The target is 6-carboxy-5,6,7,8-tetrahydropterin synthase: MFRITKEFHFSASHQLKDLPADHQCARLHGHNYIVEVELAGEELNEHGFVRDYHELAPLKRYIDDSFDHRHLNDVLGHDMVTAERLAKHFYDWCKERLPETSAVRVSETAKTWAEYRPAVQP

The starting antibody Fv, with its heavy chain (HC) and light chain (LC) each numbered sequentially, is: VH: QVQLVQSGAEVKKPGASVKVSCKAFGYISELSKSHWVRQAPGQGLEWVGWIKIYNGDTNYAQKFQGRVTMTRDTSISTAYMELSRLRSDDTAVYYCARDDVRWFYLPIWGQGTMVTVSS VL: DIQMTQSPSSVSASVGDRVTIACRASESIGVYLNWYQQRPGKAPQLLIYAASRLQSGVPSRFSGSGSGTDFTLTINSLQPEDFATYYCQQDFSDPWTFGGGTKLEIK

Co-folded model of the target and the binder:
């Protein structure tokens, strides 16, 4: 199994409105997000790659157009904008475009990570 | 139902400027970009550039750098394209179109504006 | 810039025929390839996005395939309304570029 990763960065605000009002994440606040996309495959292409990193360029455009310097509750249309849900969102986006997508990880603080990795089908 | 309605046909002399408007009816995400595409008579489609409705950022095809200006007025849901120092080979139908936020294709087009440049 | 080459430039066909139109990109664009139909005097209309996904309301006789550099639009069982010009277009990177078009004419 070969694996490759690429990181993408953006800054955005969010508010987890379903938490108790005195919880630190229940208030509007911002993060410098890191999105790490993992692609995996058993075979390499004719150039020895799982996938050319260049083919992830549209994800950078999506992030720059829709997420960077935005309020994520508005972007995603709901109030439960956790790193876990962001990881799933970007996984679904990538999987539709890049079948080799195996996981997405999101960090809000560079020290903590949430990962979405779908279960292996039986 | 979403529609883009463009301003009417224009006849201009070489060296003049033209400003084409594109008004949106119905809901379109402010995250989508407004694109401009032109088509000379009997010719194919040529991309001119885009403007982000949200913040006014633009990207122009190199051929039009320095002659095209795209703006928008979000209070009336209208995008504009201005092309200056017109030449006879700028004679074309100018289309506005809105992209899809997630996939970037152009699902929604205006009806087109004929711009004729003749002496 | 990514060049898009369409072939043929024109094709004559009859109602009921199957037609295939090719589009080649000068470098890999993944699946970021769209197909538009343009009737005379009308704006282009999206048929297919992401190489193979039909836009809502497009008849199932239209299909798209390919990835990377080589793409195909297929129209099965042509109808009278299908006689138009077809354009491929990449949205992988700026600038957006179109193929030269394929005019489909009634035989």
């Amino acid at each position: 199994m070969f694996r490759i990763t690429k990181e993408f960065h953006f800054s955005a605000s969010h508010q987890l409105k379903d938490l108790p009002a005195d919880h630190q994440c229940a208030r509007l606040h911002g993060h410098n997000y890191i999105v790490e996309v993992e692609l995996a495959g058993e075979e390499l292409n004719e150039h020895g790659f799982v996938r050319d990193y260049h083919e992830l360029a549209p994800l950078k455009r999506y992030i720059d157009d829709s997420f960077d310097h935005r309020h994520l509750n508005d972007v995603l249309g709901h109030d439960m904008v956790t790193a876990e849900r962001l990881a799933k969102h970007f996984y679904d986006w990538c999987k539709e475009r890049l079948p080799e997508t195996s996981a997405v990880r999101v960090s809000e603080t560079a020290k903590t990570w949430a990962e979405y990795r779908p279960a292996v089908q039986p | 139902q979403v529609q883009l309605v463009q301003s009417g046909a224009e006849v201009k002399k070489p060296g003049a400027s033209v400003k084409v408007s594109c008004k949106a009816f119905g809901y379109i995400s402010e995250l989508s970009k407004s694109h401009w595409v032109r088509q000379a008579p009997g010719q194919g489609l040529e991309w001119v550039g885009w403007i982000k409705i949200y913040n006014g950022d633009t990207n122009y095809a190199q051929k039009f750098q320095g002659r095209v200006t795209m703006t928008r007025d979000t209070s009336i849901s209208t995008a504009y394209m201005e092309l200056s120092r017109l030449r006879s080979d700028d004679t074309a139908v100018y289309y506005c179109a809105r992209d899809d936020v997630r996939w970037f294709y152009l699902p929604i087009w205006g009806q087109g504006t004929m711009v004729t440049v003749s002496s | 810039d990514i060049q898009m080459t369409q072939s043929p430039s024109s094709v004559s066909a009859s109602v009921g025929d199957r037609v295939t139109i090719a589009c080649r990109a000068s470098e890999s664009i993944g699946v970021y390839l769209n197909w538009y139909q343009q009737r005379p005097g009308k704006a282009p209309q999206l048929l297919i996005y992401a190489a193979s996904r039909l836009q809502s309301g497009v008849p199932s006789r239209f299909s798209g395939s390919g990835s990377g550099t080589d793409f195909t639009l297929t129209i099965n069982s042509l109808q009278p309304e299908d006689f138009a010009t077809y354009y491929c277009q990449q949205d992988f990177s700026d600038p957006w570029t179109f193929g030269g078009g394929t005019k489909l004419e009634i035989k």

Every structure and binding effect here is computed, and none is measured.

What happens when HC D99E lengthens a CDR-H3 aspartate that has no stable contact with the target? Predicted binding is reduced, and the start remains the parent sequence. No reliable bound arrangement emerges, so contacts cannot tell us why.

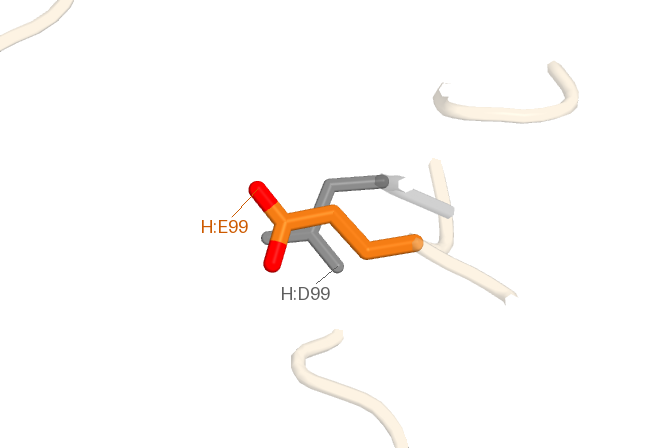
HC D99E is overlaid on the parent's pose, with the old side chain gray and the new orange; target residues, blue in close-ups, are too distant to appear. Throughout, dashed lines are the polar contacts of just the one model drawn; a bond that most other predictions lack is treated as absent in the text.

Is there room for LC S93I+D94W, at two CDR-L3 positions that only brush target R61? The design ranks far lower and cannot be placed reliably. Bulky hydrophobic groups may suit this charged neighborhood poorly, though neither mutation is tested alone.

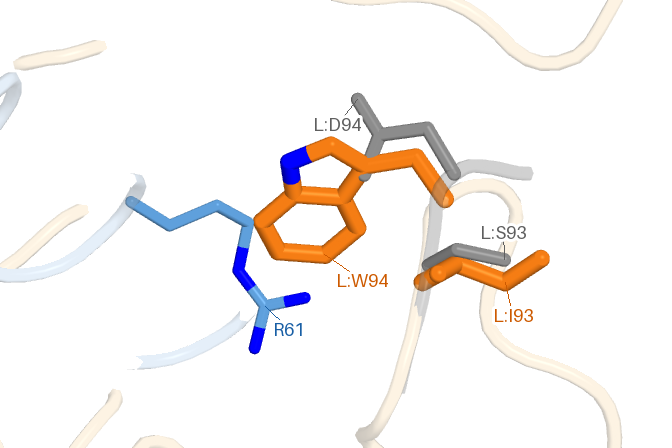
LC S93I+D94W is shown with target R61.

How about LC V31I+Y32R in CDR-L1, where the valine grazes target R97 and the tyrosine rests against target P58 and R97? Predicted affinity is much lower, and the binding geometry is uncertain. Trading a ring for a positive charge beside R97 is a plausible cause.

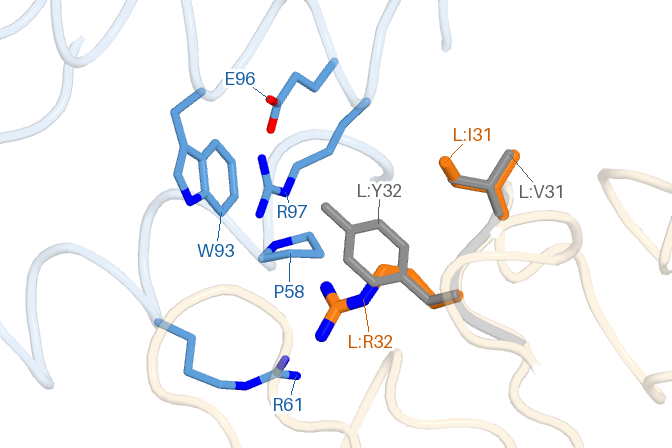
LC V31I+Y32R is overlaid on the parent's pose near target P58, R61 and R97.

HC R102 lies against target Y62 and makes backbone hydrogen bonds to target W93 and R97, with its charge close to R97. What does HC R102Y do? Predicted binding is improved, and this becomes the parent sequence. Tyrosine keeps the backbone bonds, nestles against Y62, W93 and E96 of the target, and hydrogen-bonds to E96, while LC V31 settles against R97. Fuller packing and relief of charge repulsion probably both help.

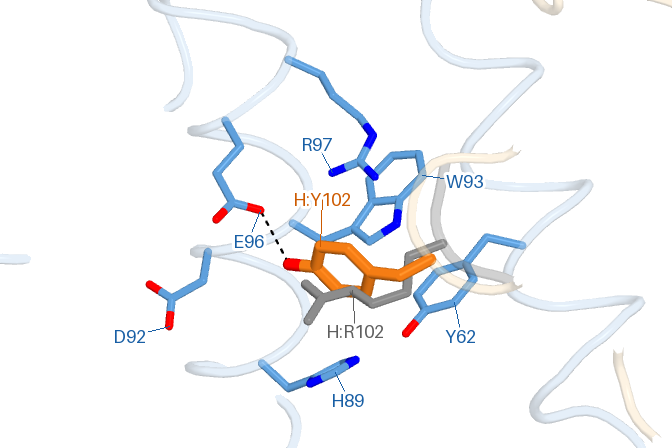
HC R102Y is shown among target Y62, W93, E96 and R97.

What if HC N55D+Y102R exchanges that tyrosine for arginine again, while making a noncontacting CDR-H2 asparagine acidic? The modelled interaction gets weaker. HC D55 scarcely reaches target R70, and HC E30 loses its salt bridge there. The arginine pairs with target E96 but again sits near R97, so the bridge seems not to repay the lost ring.

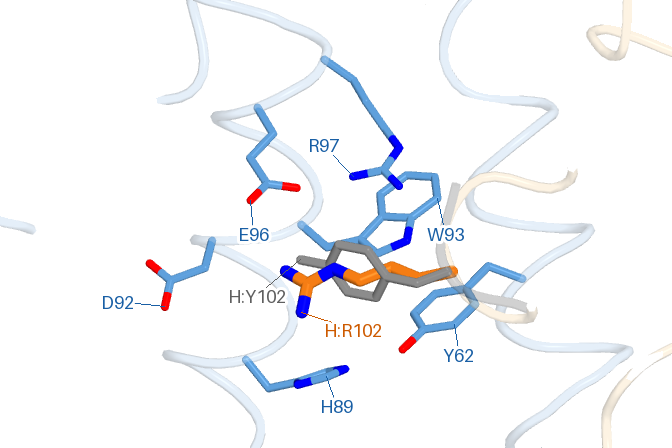
HC Y102R is shown with target Y62, W93, E96 and R97.

HC E30 forms a salt bridge with target R70, and HC W103 lies across target E96 and R97. How does HC E30Q+W103K fare? It is predicted to be severely damaging and yields no dependable pose. Losing the charge pair, the broad indole surface or both could be responsible.

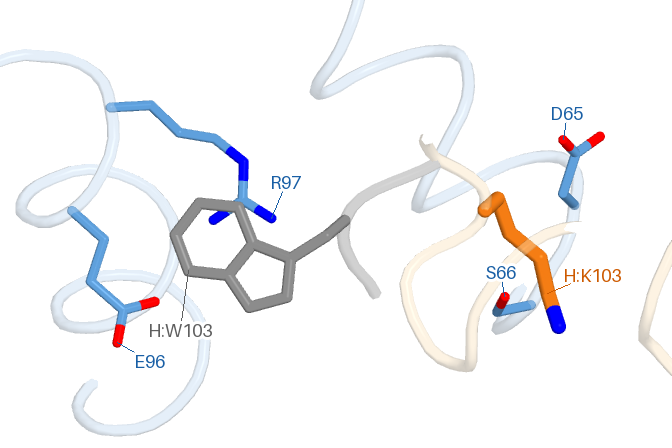
HC W103K is overlaid on the parent's pose near target E96 and R97.

With HC Y102M, can a flexible hydrophobic chain stand in for the ring against target Y62, W93 and E96? The design ranks lower. Methionine retains the backbone bonds and touches Y62 and W93, but loses both packing and hydrogen bonding with E96, which now pairs with LC R53. LC V31 also loses its hold on target R97. This suggests that tyrosine's ring and hydroxyl offer more than hydrophobicity alone.

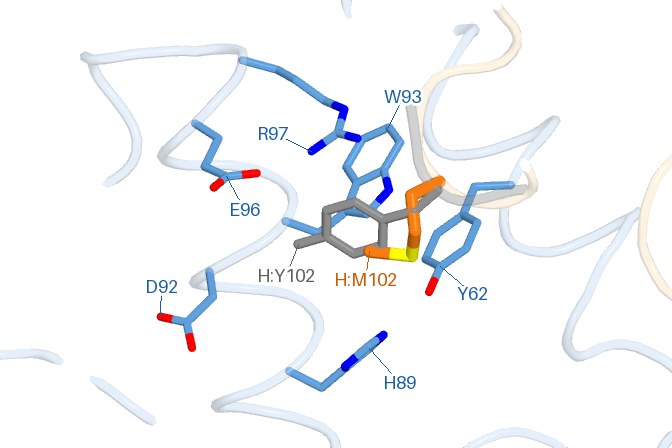
HC Y102M is shown beside target Y62, W93, E96 and R97.

LC D91 makes a backbone hydrogen bond with target R61, which LC D94 only skims. What comes of lengthening both through LC D91E+D94E? Predicted affinity is lower. Both contacts persist, and HC Y54 and Y102 even gain hydrogen bonds to the target backbone, so the contacts leave the decline unexplained.

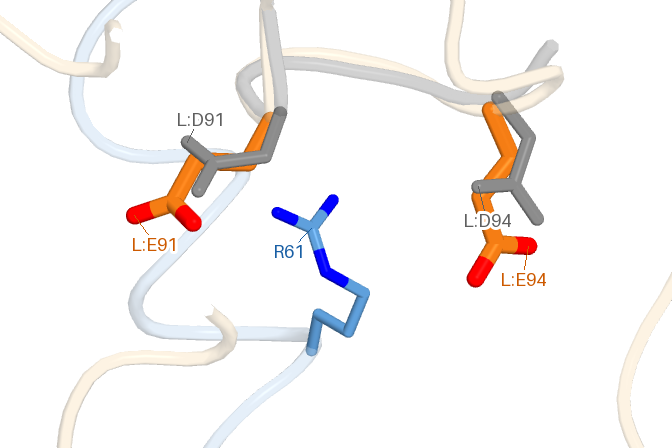
LC D91E+D94E is shown with target R61.

What should we expect from HC L31F + LC Y32E, given that the leucine leans on target S66 and R70 and the tyrosine on target P58 and R97? Predicted binding is sharply reduced. The glutamate keeps P58 and forms a salt bridge with R97, but the phenylalanine loses S66, and HC E30 parts from R70. A new charge pair apparently cannot offset the disturbed fit, though either mutation may be at fault.

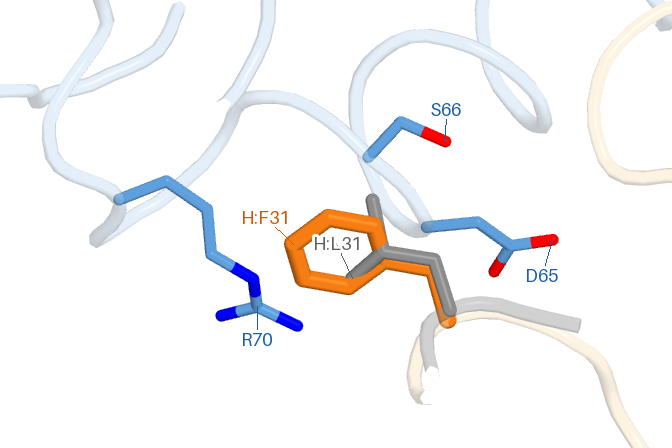
HC L31F is shown near target D65, S66 and R70.

Does it matter which aromatic covers target E96 and R97, as HC W103Y asks? The modelled interaction gets much weaker, with no trustworthy placement on the target. Since this mutation comes alone, tryptophan's larger ring system probably supplies something tyrosine cannot.

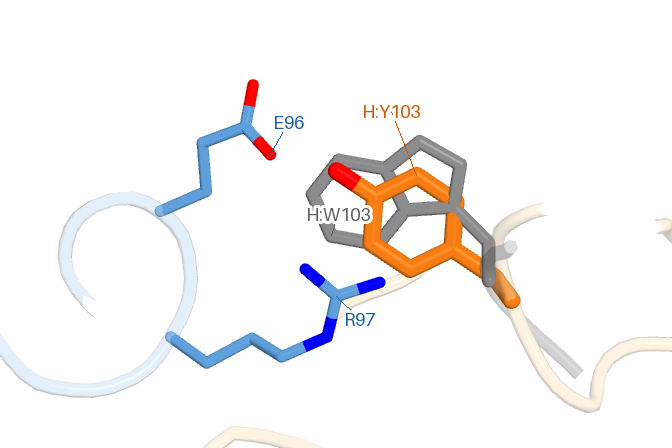
HC W103Y is overlaid on the parent's pose beside target E96 and R97.

And LC D91E by itself, at the residue whose backbone bonds to target R61? It is predicted to be damaging. The bond survives, so the contacts offer no reason; perhaps the extra methylene fits less well within the antibody.

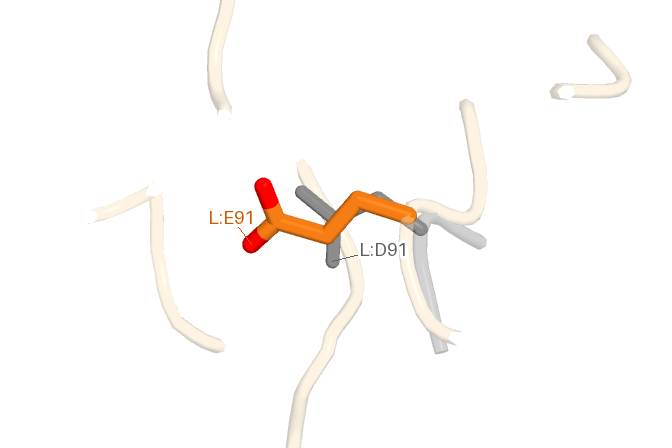
LC D91E is shown with no target residue near enough to draw.

HC Y105 has no lasting target contact, and LC S93 merely brushes target R61. Where does HC Y105S + LC S93Q rank? It ranks higher and becomes the parent sequence. The serine stays clear of the target, the glutamine lightly touches target H54 and R61, and HC F104 comes away from target Y62. These contacts do not explain the gain, and neither mutation can claim it alone.

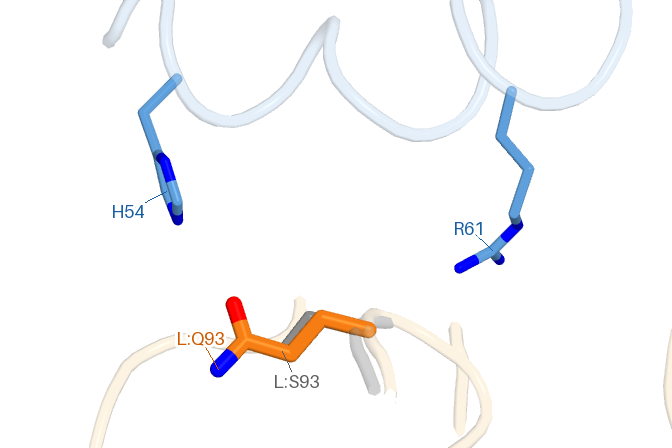
LC S93Q is shown with target H54 and R61.

In CDR-H2, HC K52 pairs with target D65 and HC Y54 rests on target R70. What follows from HC K52N+Y54N? Predicted binding is essentially unchanged, and the parent sequence stays. HC N52 makes no stable contact, HC N54 hardly reaches R70, and the bridge from HC E30 to R70 disappears. These interactions therefore seem dispensable in this background.

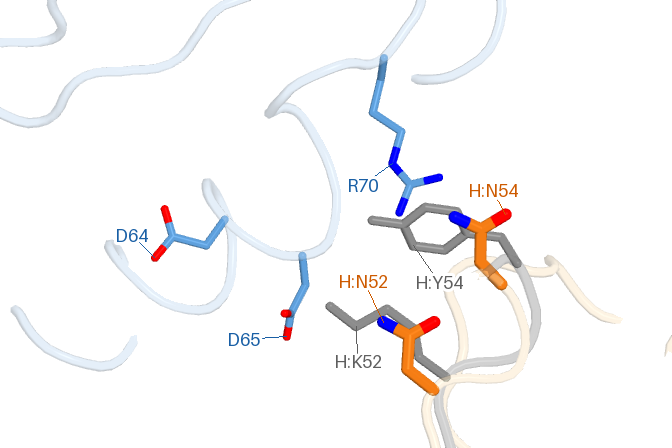
HC K52N+Y54N is shown near target D64, D65 and R70.

What about HC Y54E+D99E, which puts an acid in place of that ring on target R70 and again lengthens the noncontacting aspartate? The pair is predicted to be advantageous and joins the parent sequence. HC E54 forms a salt bridge with R70 as HC E30 loses its own. HC E99 bridges to target R61 despite lying near target D65, while LC D91 and F92 give up their backbone bonds to R61. Matching both arginines with acids may explain the gain. Yet HC D99E alone ranks lower in the starting sequence, so either its effect depends on context or HC Y54E outweighs it.

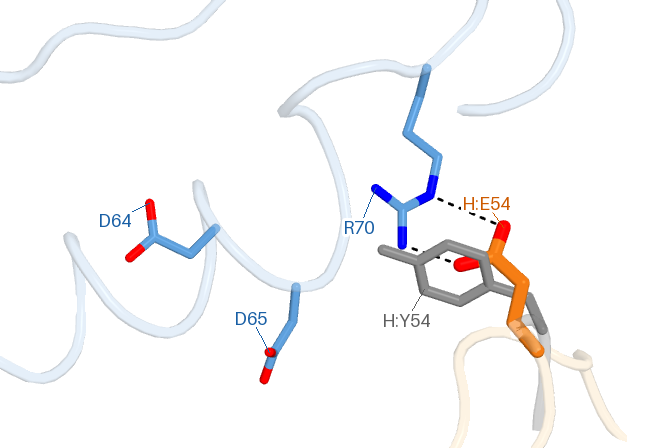
HC Y54E is shown with target D64, D65 and R70.

LC V31 now sits against target R97, and LC D91 just grazes target R61. How does LC V31Y+D91E compare? Predicted affinity is far lower, although the tyrosine reaches target R97 and P99 and the backbone bond to R61 returns. The contacts do not account for this, but every design containing LC D91E has ranked below its parent.

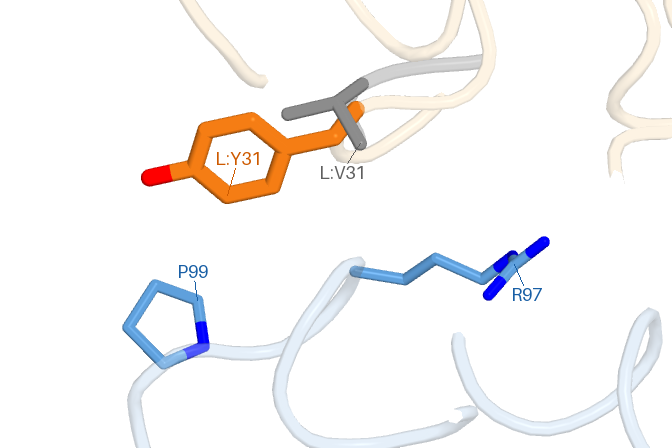
LC V31Y is shown beside target R97 and P99.

What does HC Y102V+W103E do to the pair of rings that cover target Y62, W93, E96 and R97? The design ranks far lower. Valine keeps only a backbone bond to R97, and glutamate bridges to R97 but sits near the like charge of E96. The loss of aromatic packing is the likely cost.

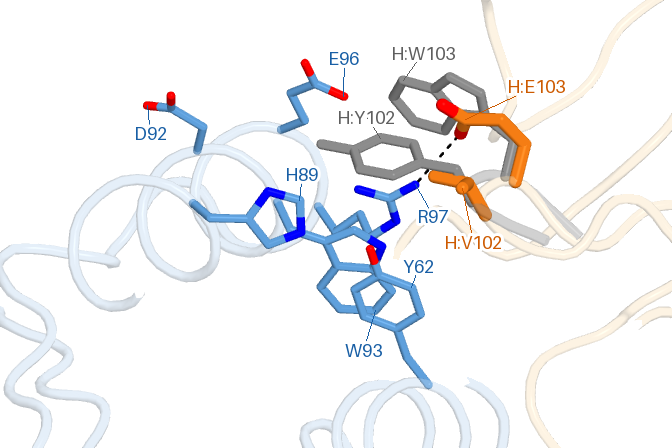
HC Y102V+W103E is shown among target Y62, W93, E96 and R97.

The best design overall carries HC Y54E+D99E+R102Y+Y105S and LC S93Q, and its predicted binding is greatly improved over the start: VH: QVQLVQSGAEVKKPGASVKVSCKAFGYISELSKSHWVRQAPGQGLEWVGWIKIENGDTNYAQKFQGRVTMTRDTSISTAYMELSRLRSDDTAVYYCAREDVYWFSLPIWGQGTMVTVSS VL: DIQMTQSPSSVSASVGDRVTIACRASESIGVYLNWYQQRPGKAPQLLIYAASRLQSGVPSRFSGSGSGTDFTLTINSLQPEDFATYYCQQDFQDPWTFGGGTKLEIK

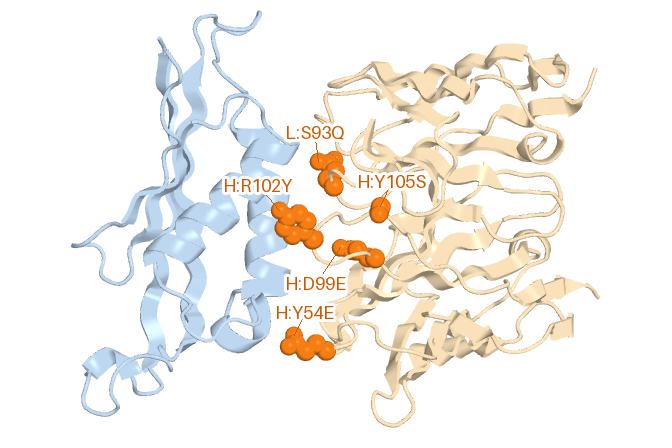
The whole final complex shows the target in pale blue, the binder in pale orange and the side chains that differ from the start as orange spheres.

What, then, does this target want? The predictions favor aromatics against its helical surface at Y62, W93, E96 and R97. The clearest cases are tyrosine at HC 102, which ranks above arginine and methionine, and tryptophan at HC 103, which ranks far above tyrosine. HC F104 and LC F92 add packing, though neither is varied. On the evidence of paired mutations only, the predictions also favor keeping LC Y32 against target P58 and R97, and modest aliphatic side chains at HC 31 and LC 31.

Around this core, they favor glutamates at HC 54 and 99 together, facing target R70 and R61, while HC K33 and K52 meet target D65. Serine at HC 105 with glutamine at LC 93 is favored for reasons the contacts leave open. The changes to avoid are lengthening LC D91, placing bulky hydrophobic groups at both LC 93 and 94, and exchanging the rings around target R97 for charged side chains, even when a salt bridge results.